Substitutions in an antibody Fv directed at a HicA family toxin

The site on this type II toxin-antitoxin system HicA family toxin posed a mixed chemical problem: a binder had to cover a tryptophan and nearby aliphatic side chains while accommodating several arginines, across a surface of helix, strand and loop. All structures and binding outcomes described here were computed, and none was measured.

Target sequence: MPRGTFSGRDVVKVLVNVGGFEWRRTTGDHAQLYYQHPTNESDRRHVTVPLHDELKTGTLRSIADDAGANDFAAFCEWLDRNS

Starting Fv: VH: QVQLVQSGAEVKKPGSSVKVSCKASGYTFTKHDLSWVRQAPGQGLEYLGIISPFLDLLNYNEKFKGRVTITADKSTSTAYMELSSLRSEDTAVYYCAREPGKKTGSDEDAFVWGQGTMVTVSS VL: DVVMTQSPLSLPVTLGQPASISCRSSQSLLDGDGKTYLYWFQQRPGQSPRRLIYEVSNRDSGVPDRFSGSGSGTDFTLKISRVEAEDVGVYYCMQAFKQPGTFGQGTKLEIK

Folding the sequences together gives this model.
Amino acid sequence: MPRGTFSGRDVVKVLVNVGGFEWRRTTGDHAQLYYQHPTNESDRRHVTVPLHDELKTGTLRSIADDAGANDFAAFCEWLDRNS
Amino acid sequence: QVQLVQSGAEVKKPGSSVKVSCKASGYTFTKHDLSWVRQAPGQGLEYLGIISPFLDLLNYNEKFKGRVTITADKSTSTAYMELSSLRSEDTAVYYCAREPGKKTGSDEDAFVWGQGTMVTVSS
Amino acid sequence: DVVMTQSPLSLPVTLGQPASISCRSSQSLLDGDGKTYLYWFQQRPGQSPRRLIYEVSNRDSGVPDRFSGSGSGTDFTLKISRVEAEDVGVYYCMQAFKQPGTFGQGTKLEIK
Repeated sequence: MPRGTFSGRDVVKVLVNVGGFEWRRTTGDHAQLYYQHPTNESDRRHVTVPLHDELKTGTLRSIADDAGANDFAAFCEWLDRNS
Repeated sequence: QVQLVQSGAEVKKPGSSVKVSCKASGYTFTKHDLSWVRQAPGQGLEYLGIISPFLDLLNYNEKFKGRVTITADKSTSTAYMELSSLRSEDTAVYYCAREPGKKTGSDEDAFVWGQGTMVTVSS
Repeated sequence: DVVMTQSPLSLPVTLGQPASISCRSSQSLLDGDGKTYLYWFQQRPGQSPRRLIYEVSNRDSGVPDRFSGSGSGTDFTLKISRVEAEDVGVYYCMQAFKQPGTFGQGTKLEIK
């Protein structure tokens, strides 16, 4: 897999297996993910991941933002380490 | 033409296990989640769990945690549900069901159910 | 788990008359994507279930327009404007908001 490009499948699996996200459902070609912080009730995150073979950078930035990452490059490095 | 064909009825003794198969055809197996639902005689519907063959992710109903195993074989487009430590209250018709996509008005939008597999648990 | 509660559990209806079935969830079924994950199923005697309504109010293909769904949040209703003999069976609401999916207890519709 080229550095800086990721499939939707790989992003979902890292978010669920490493990121603590719950897979709620798959609707068409999108996965719906949810995160509830274990002690902060107001920290809830909803992430929709398109299940394309290669996500566009703009889409990946939106996923990073929704997942609670403020540093996109760090988010991509994290995905790469855990893919 | 979407079809889910389940394995045949089974009679089991308490304490044993049952494995029900669900062969999918007429669609791309990995494009839909697949769930297992049971119905005891004269009773309502009860979810056992769900699998995403594309994502290799599972979720089980907590009621059955430790007794139910759901698997999928992508090469044969077949899902399996195994229930262990059977009790008389596990007597039910077991259904597999293909979860819909969200595209309205198409075959991908439909819930498709298998024909059901009667599992009878008696001593 | 999300608890789904139906009423009534038994619904005898005269042919040609309307029928109404209520479903209540223990939490809101509206997700962050703006959709409400409430479905209605019909199970005719001796058959597998069949989905009638998805996302509160959308009829599946081939479902007669005498069936309609409504509601929001935690309170939902399935209506049959004019009951026909083929409508006999058990009706279930179901949530797909959270894993695992859960069903109401069912409402048995019978012709008087």

Residues are numbered sequentially along each chain, not by an antibody scheme. Binder residues are marked VH or VL, and all others belong to the target. Each variant was made from, and compared with, the best design up to that point, termed the incumbent.

1. L to W at VH position 57 was combined with Y to R at VL position 37. The leucine, in CDR-H2, had rested against target V16 and W23, and the tyrosine, in CDR-L1, against R25. As a result of the pair, predicted affinity decreased. No reliable binding pose emerged. Crowding by the indole or repulsion between arginines could have been responsible.

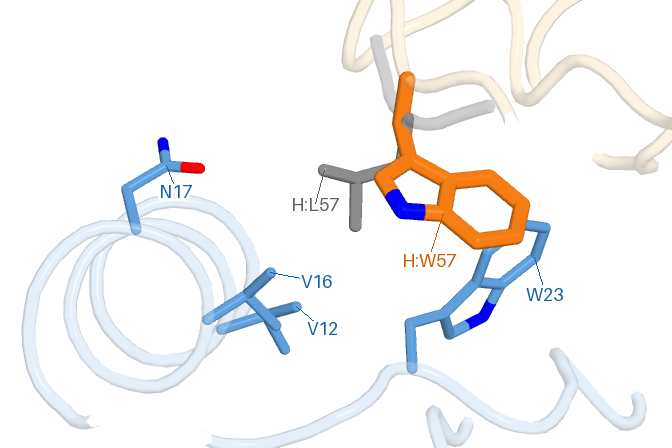
L to W at VH position 57, overlaid on the earlier pose, with the old side chain gray, the new one orange and target V12, V16, N17 and W23 blue. Each close-up shows one of several predicted models, with close polar atoms joined by dashes; the text follows the consensus of the predictions, so the two can differ.

2. K to S at VH position 103 replaced a CDR-H3 residue that had no persistent target contact. With this substitution, the Fv was predicted to be a far tighter partner, and it became the incumbent. The serine made no persistent contact either, although VH N59 gained a hydrogen bond to the target W23 backbone. The benefit was presumably indirect, as local contacts did not explain it.

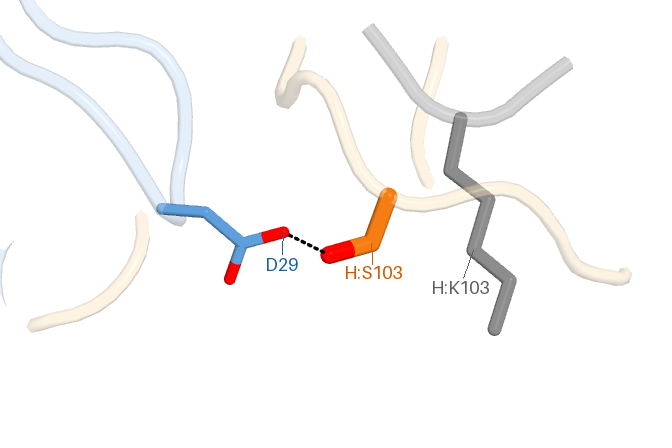
K to S at VH position 103, with target D29.

3. I to W at VH position 50 enlarged a CDR-H2 side chain that lay against target W23. Carrying it, the Fv was predicted to bind far less readily. The complex could not be modelled with confidence, suggesting that the space beside W23 was too small for a second indole.

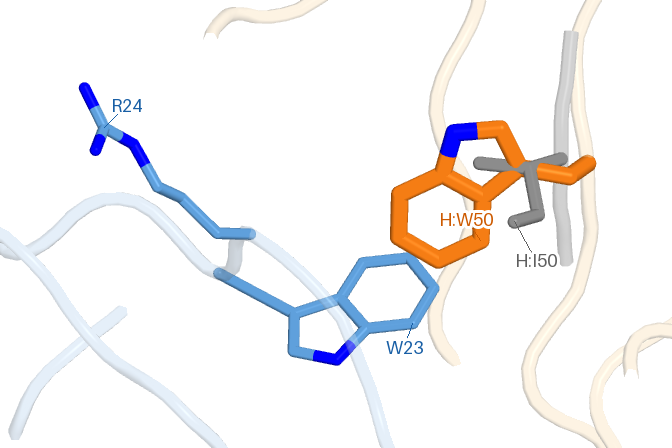
I to W at VH position 50, overlaid on the earlier pose, with target W23 and R24.

4. L to F at VH position 57 was paired with K to Y at VL position 98. The leucine had contacted target V16 and W23, whereas the CDR-L3 lysine only grazed R24. Computed affinity fell sharply as a result, and no dependable pose was found. Both aromatic replacements of VH L57 had thus accompanied a loss, consistent with limited room, but neither was tested alone.

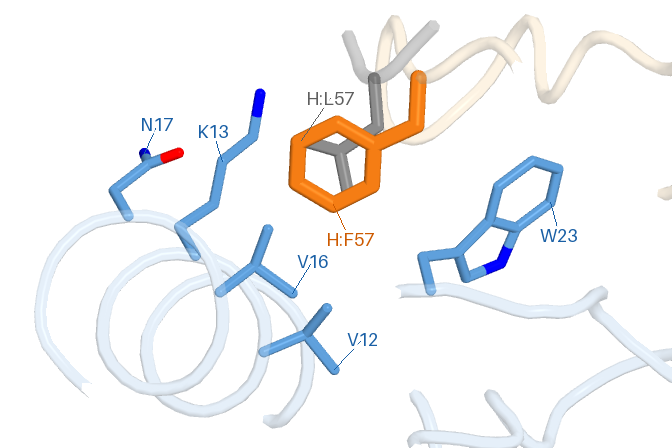
L to F at VH position 57, with target V12, K13, V16, N17 and W23.

5. Q to I at VL position 99, in CDR-L3, removed an amide from a residue that hydrogen-bonded to the target R24 backbone. With isoleucine installed, the Fv was modelled as a far looser partner. Its placement on the target was uncertain. A side chain branched at the beta carbon may have fitted poorly so near the target strand.

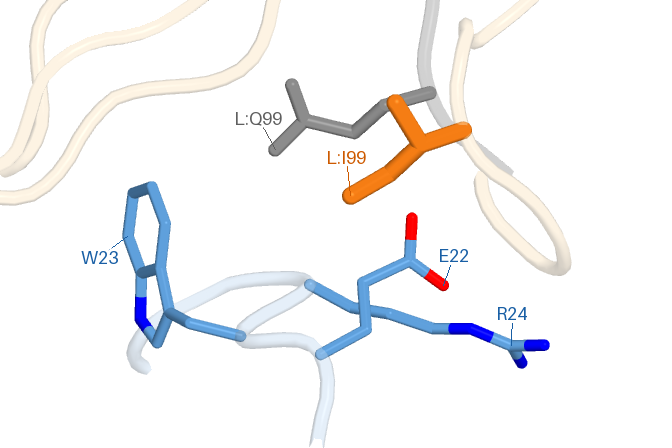
Q to I at VL position 99, with target E22, W23 and R24.

6. S to F at VH position 52 replaced a small CDR-H2 residue adjoining target W23. So modified, the Fv was expected to bind less readily. The ring reached W23, T26 and L51, but the salt bridge from VH D56 to target R9 was lost. The added bulk may have shifted the loop, costing more than the extra nonpolar contact returned.

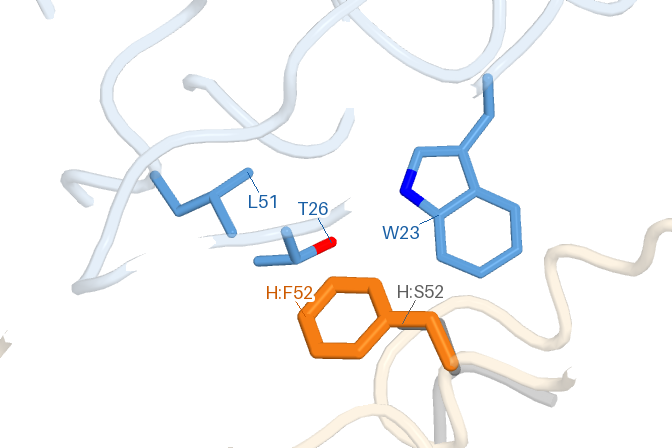
S to F at VH position 52, with target W23, T26 and L51.

7. G to K at VL position 32 (CDR-L1) was combined with A to V at VL position 96 (CDR-L3). The original residues had made only marginal contact with target H46 and R25, respectively. The pair caused a large decrease in predicted affinity. Yet the lysine lay against H46, the valine backbone hydrogen-bonded to R25, and VH G101 gained a main-chain hydrogen bond with target G28. These contacts did not account for the loss, although added positive charge near the target's arginines may have contributed.

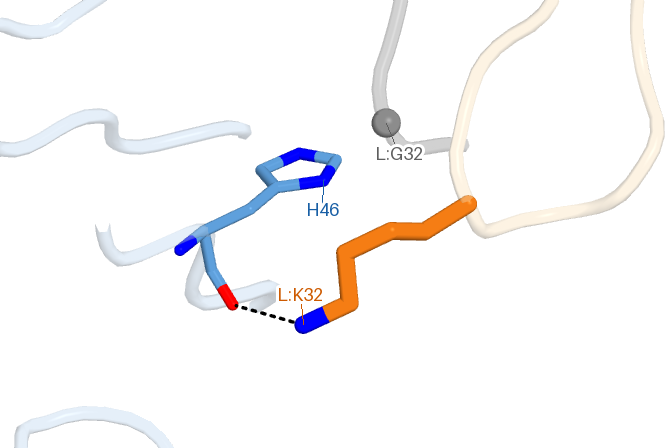
G to K at VL position 32, with target H46.

8. D to E at VL position 31 lengthened the CDR-L1 side chain that formed salt bridges with target R24 and R25. With glutamate there, the Fv was predicted to be a looser partner. The new residue lay against H46 and made neither bridge, while VH N59 gained a hydrogen bond to target E22. The charge was unchanged, so the extra methylene probably misplaced the carboxylate.

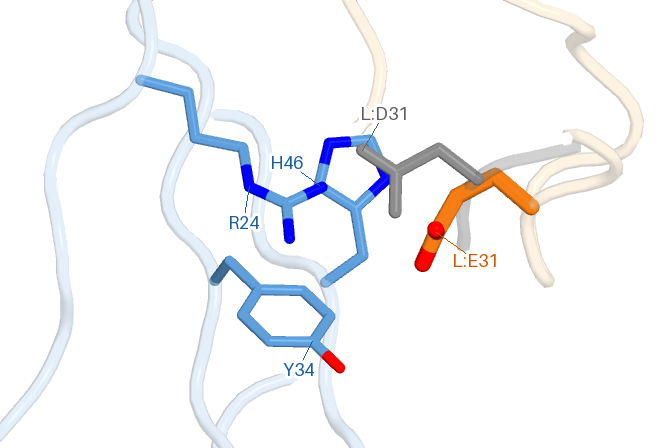
D to E at VL position 31, with the earlier binder overlaid on the new pose beside target R24, Y34 and H46.

9. Q to L at VL position 99 replaced the glutamine that bonded to the target R24 backbone. Bearing leucine, the Fv was predicted to bind about as before, and the incumbent was retained. The leucine contacted W23 and R24, while VH N59 lost its bond to the W23 backbone. Nonpolar contact apparently offset the lost hydrogen bonding, which pointed to shape as the difficulty with isoleucine.

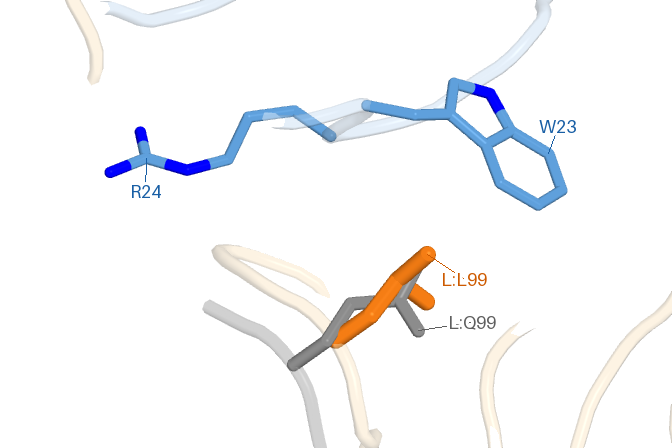
Q to L at VL position 99, with target W23 and R24.

10. K to Y at VH position 31 and D to Y at VH position 33 were made together in CDR-H1. The lysine had brushed target G28, and the aspartate had contacted W23 and T26 and hydrogen-bonded to the T26 backbone. As a result of these substitutions, computed affinity dropped steeply. No credible pose was obtained. Crowding of W23 by VH Y33 was a plausible cause, but the two effects were not separated.

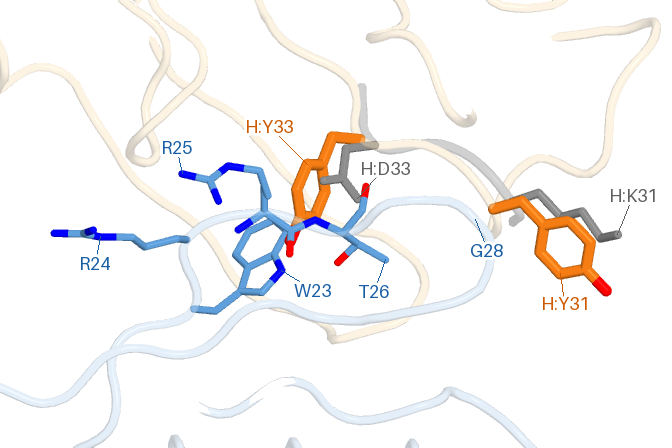
D to Y at VH position 33 and K to Y at VH position 31, overlaid on the earlier pose, with target W23, R24, R25, T26 and G28.

11. L to G at VH position 57 accompanied D to E at VL position 31. The leucine had covered target V16 and W23, and the aspartate had paired with R24 and R25. With both substitutions, the Fv was modelled as a much looser partner and could not be placed reliably. The loss exceeded that for the glutamate alone, suggesting that the leucine's hydrophobic contact, or its restraint of the loop, also mattered.

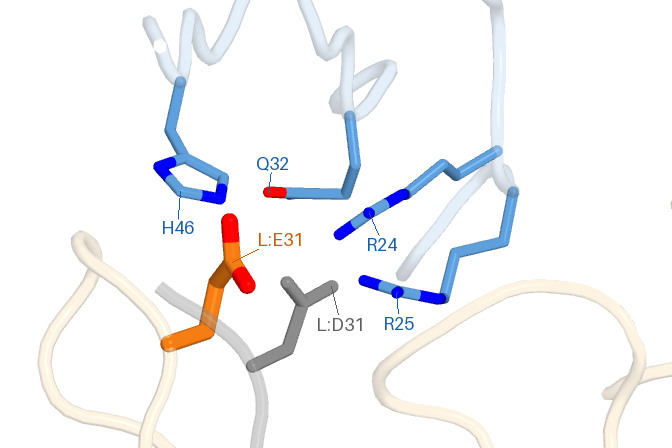
D to E at VL position 31, with target R24, R25, Q32 and H46.

12. L to Y at VH position 55 altered a CDR-H2 residue that touched R9 and V12 on the target helix and hydrogen-bonded through its backbone to K13. Carrying tyrosine, the Fv was expected to bind much as before, and the incumbent stood. The tyrosine contacted G8, R9, V12, A31 and L51 and hydrogen-bonded to the A31 and V49 backbones. Loss of the bond from VH N59 to target W23, or the cost of desolvating the hydroxyl, may have cancelled these gains.

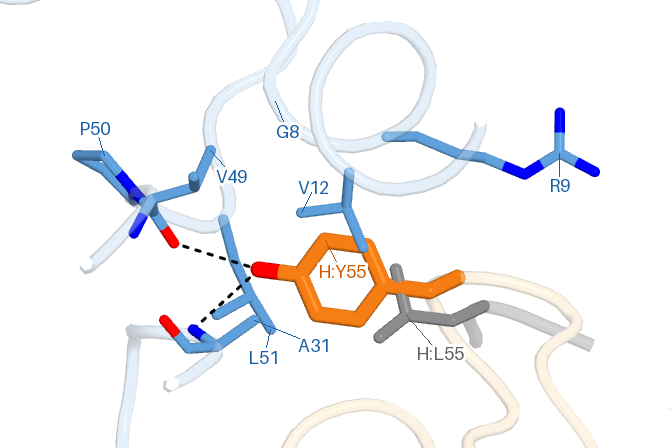
L to Y at VH position 55, with target G8, R9, V12, A31, V49 and L51.

13. F to Y at VH position 54 was paired with S to D at VH position 103. The CDR-H2 phenylalanine had lain against target R9 and L51, its backbone bonded to R9, while the serine had no lasting contact. Predicted affinity held, and neither substitution was kept. The tyrosine reproduced the old contacts and the aspartate found no partner, so both were probably tolerated.

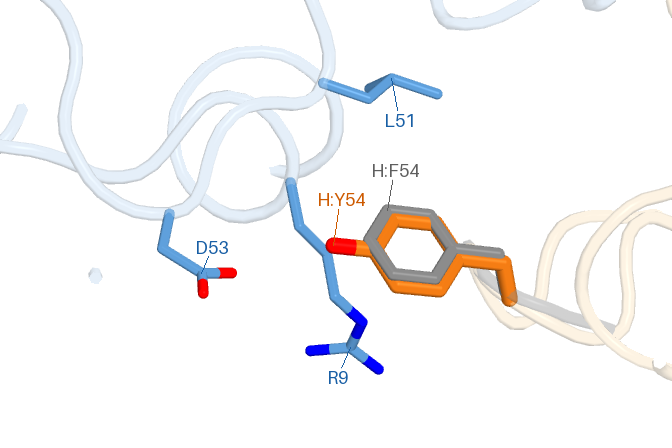
F to Y at VH position 54, with target R9, L51 and D53.

14. L to I at VH position 58 (CDR-H2) was combined with K to D at VH position 102 (CDR-H3). The leucine had scarcely reached target W23, and the lysine had rested on T27. With both in place, the Fv was predicted to be a tighter partner and became the incumbent. The isoleucine remained peripheral, whereas the aspartate hydrogen-bonded to T27 and contacted T27 and G28. VH N59 also gained a hydrogen bond to target E22 and contact with W23. A short acceptor may have suited the threonine, although neither substitution was isolated.

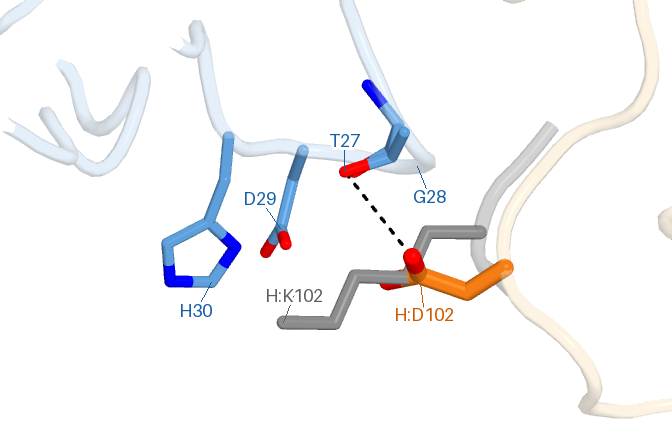
K to D at VH position 102, with target T27, G28, D29 and H30.

15. G to L at VL position 32 added a side chain where glycine had only skimmed target H46. So equipped, the Fv was predicted to bind about as readily, leaving the incumbent in place. The leucine touched Y34, R44, R45 and H46, but VH N59 lost its bond to E22 and its packing against W23. One set of contacts seemed to have been traded for another.

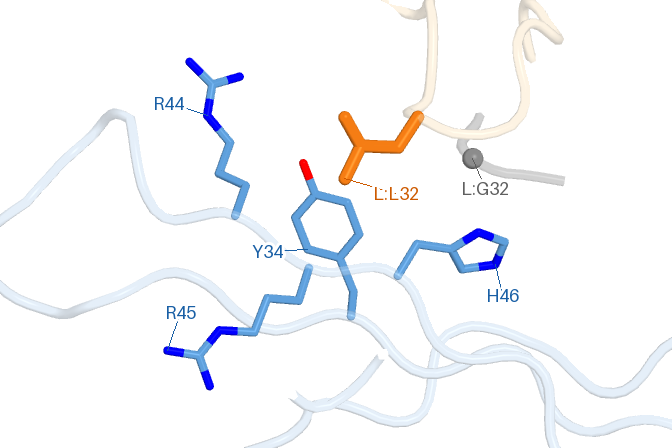
G to L at VL position 32, with target Y34, R44, R45 and H46.

16. G to R at VH position 101 replaced a CDR-H3 glycine in slight contact with target G28. As a result, predicted affinity increased greatly, and the variant became the incumbent. The arginine lay against G28, hydrogen-bonded to its backbone through both main chain and side chain, and formed a salt bridge with D29. VL Q99 also gained contact with target W23. Anchoring the target loop probably outweighed two costs: VH D33 lost its contacts with T26, and framework VH K74 approached the like-charged R9.

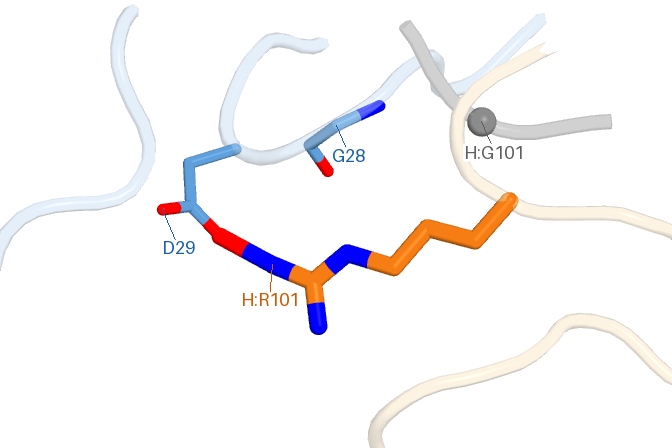
G to R at VH position 101, with target G28 and D29.

The best design overall was variant 16, which had a confidently modelled interface and was predicted to bind far better than the starting Fv. Its substitutions all lay in VH: L to I at position 58, G to R at position 101, K to D at position 102 and K to S at position 103.

Final Fv: VH: QVQLVQSGAEVKKPGSSVKVSCKASGYTFTKHDLSWVRQAPGQGLEYLGIISPFLDLINYNEKFKGRVTITADKSTSTAYMELSSLRSEDTAVYYCAREPRDSTGSDEDAFVWGQGTMVTVSS VL: DVVMTQSPLSLPVTLGQPASISCRSSQSLLDGDGKTYLYWFQQRPGQSPRRLIYEVSNRDSGVPDRFSGSGSGTDFTLKISRVEAEDVGVYYCMQAFKQPGTFGQGTKLEIK

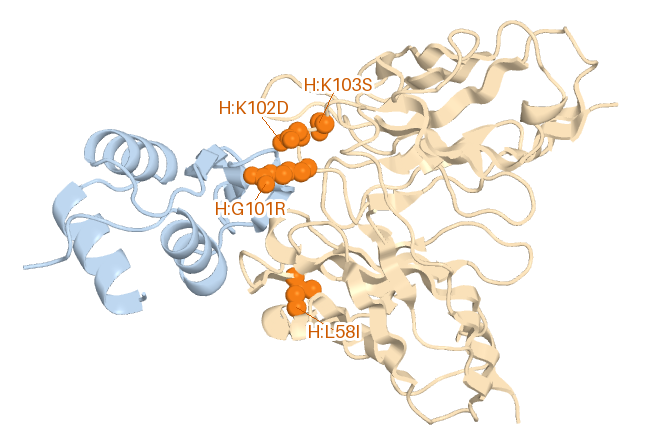
The final complex, with the target pale blue, the binder pale orange and side chains that differ from the start as orange spheres.

Taken together, the predictions favored surrounding target W23 with small or aliphatic side chains, namely VH D33, I50, S52 and L57. Every variant with an aromatic residue at one of these positions fared worse, although only VH positions 50 and 52 were tested singly. Near target R9, the interface rested on VH F54 and L55, where tyrosine appeared tolerable, and on the acidic VH D56. Target R24 and R25 were best served by aspartate at VL position 31, supported by the rings of VL Y37 and F97 and by glutamine or leucine at VL position 99.

In CDR-H3, the predictions favored arginine at VH position 101, facing target D29, and serine over lysine at VH position 103. VH D102 was favored in combination with VH I58. They gave no reward for extra contact alone, and they argued against glutamate at VL position 31, isoleucine at VL position 99 and bulky rings beside target W23.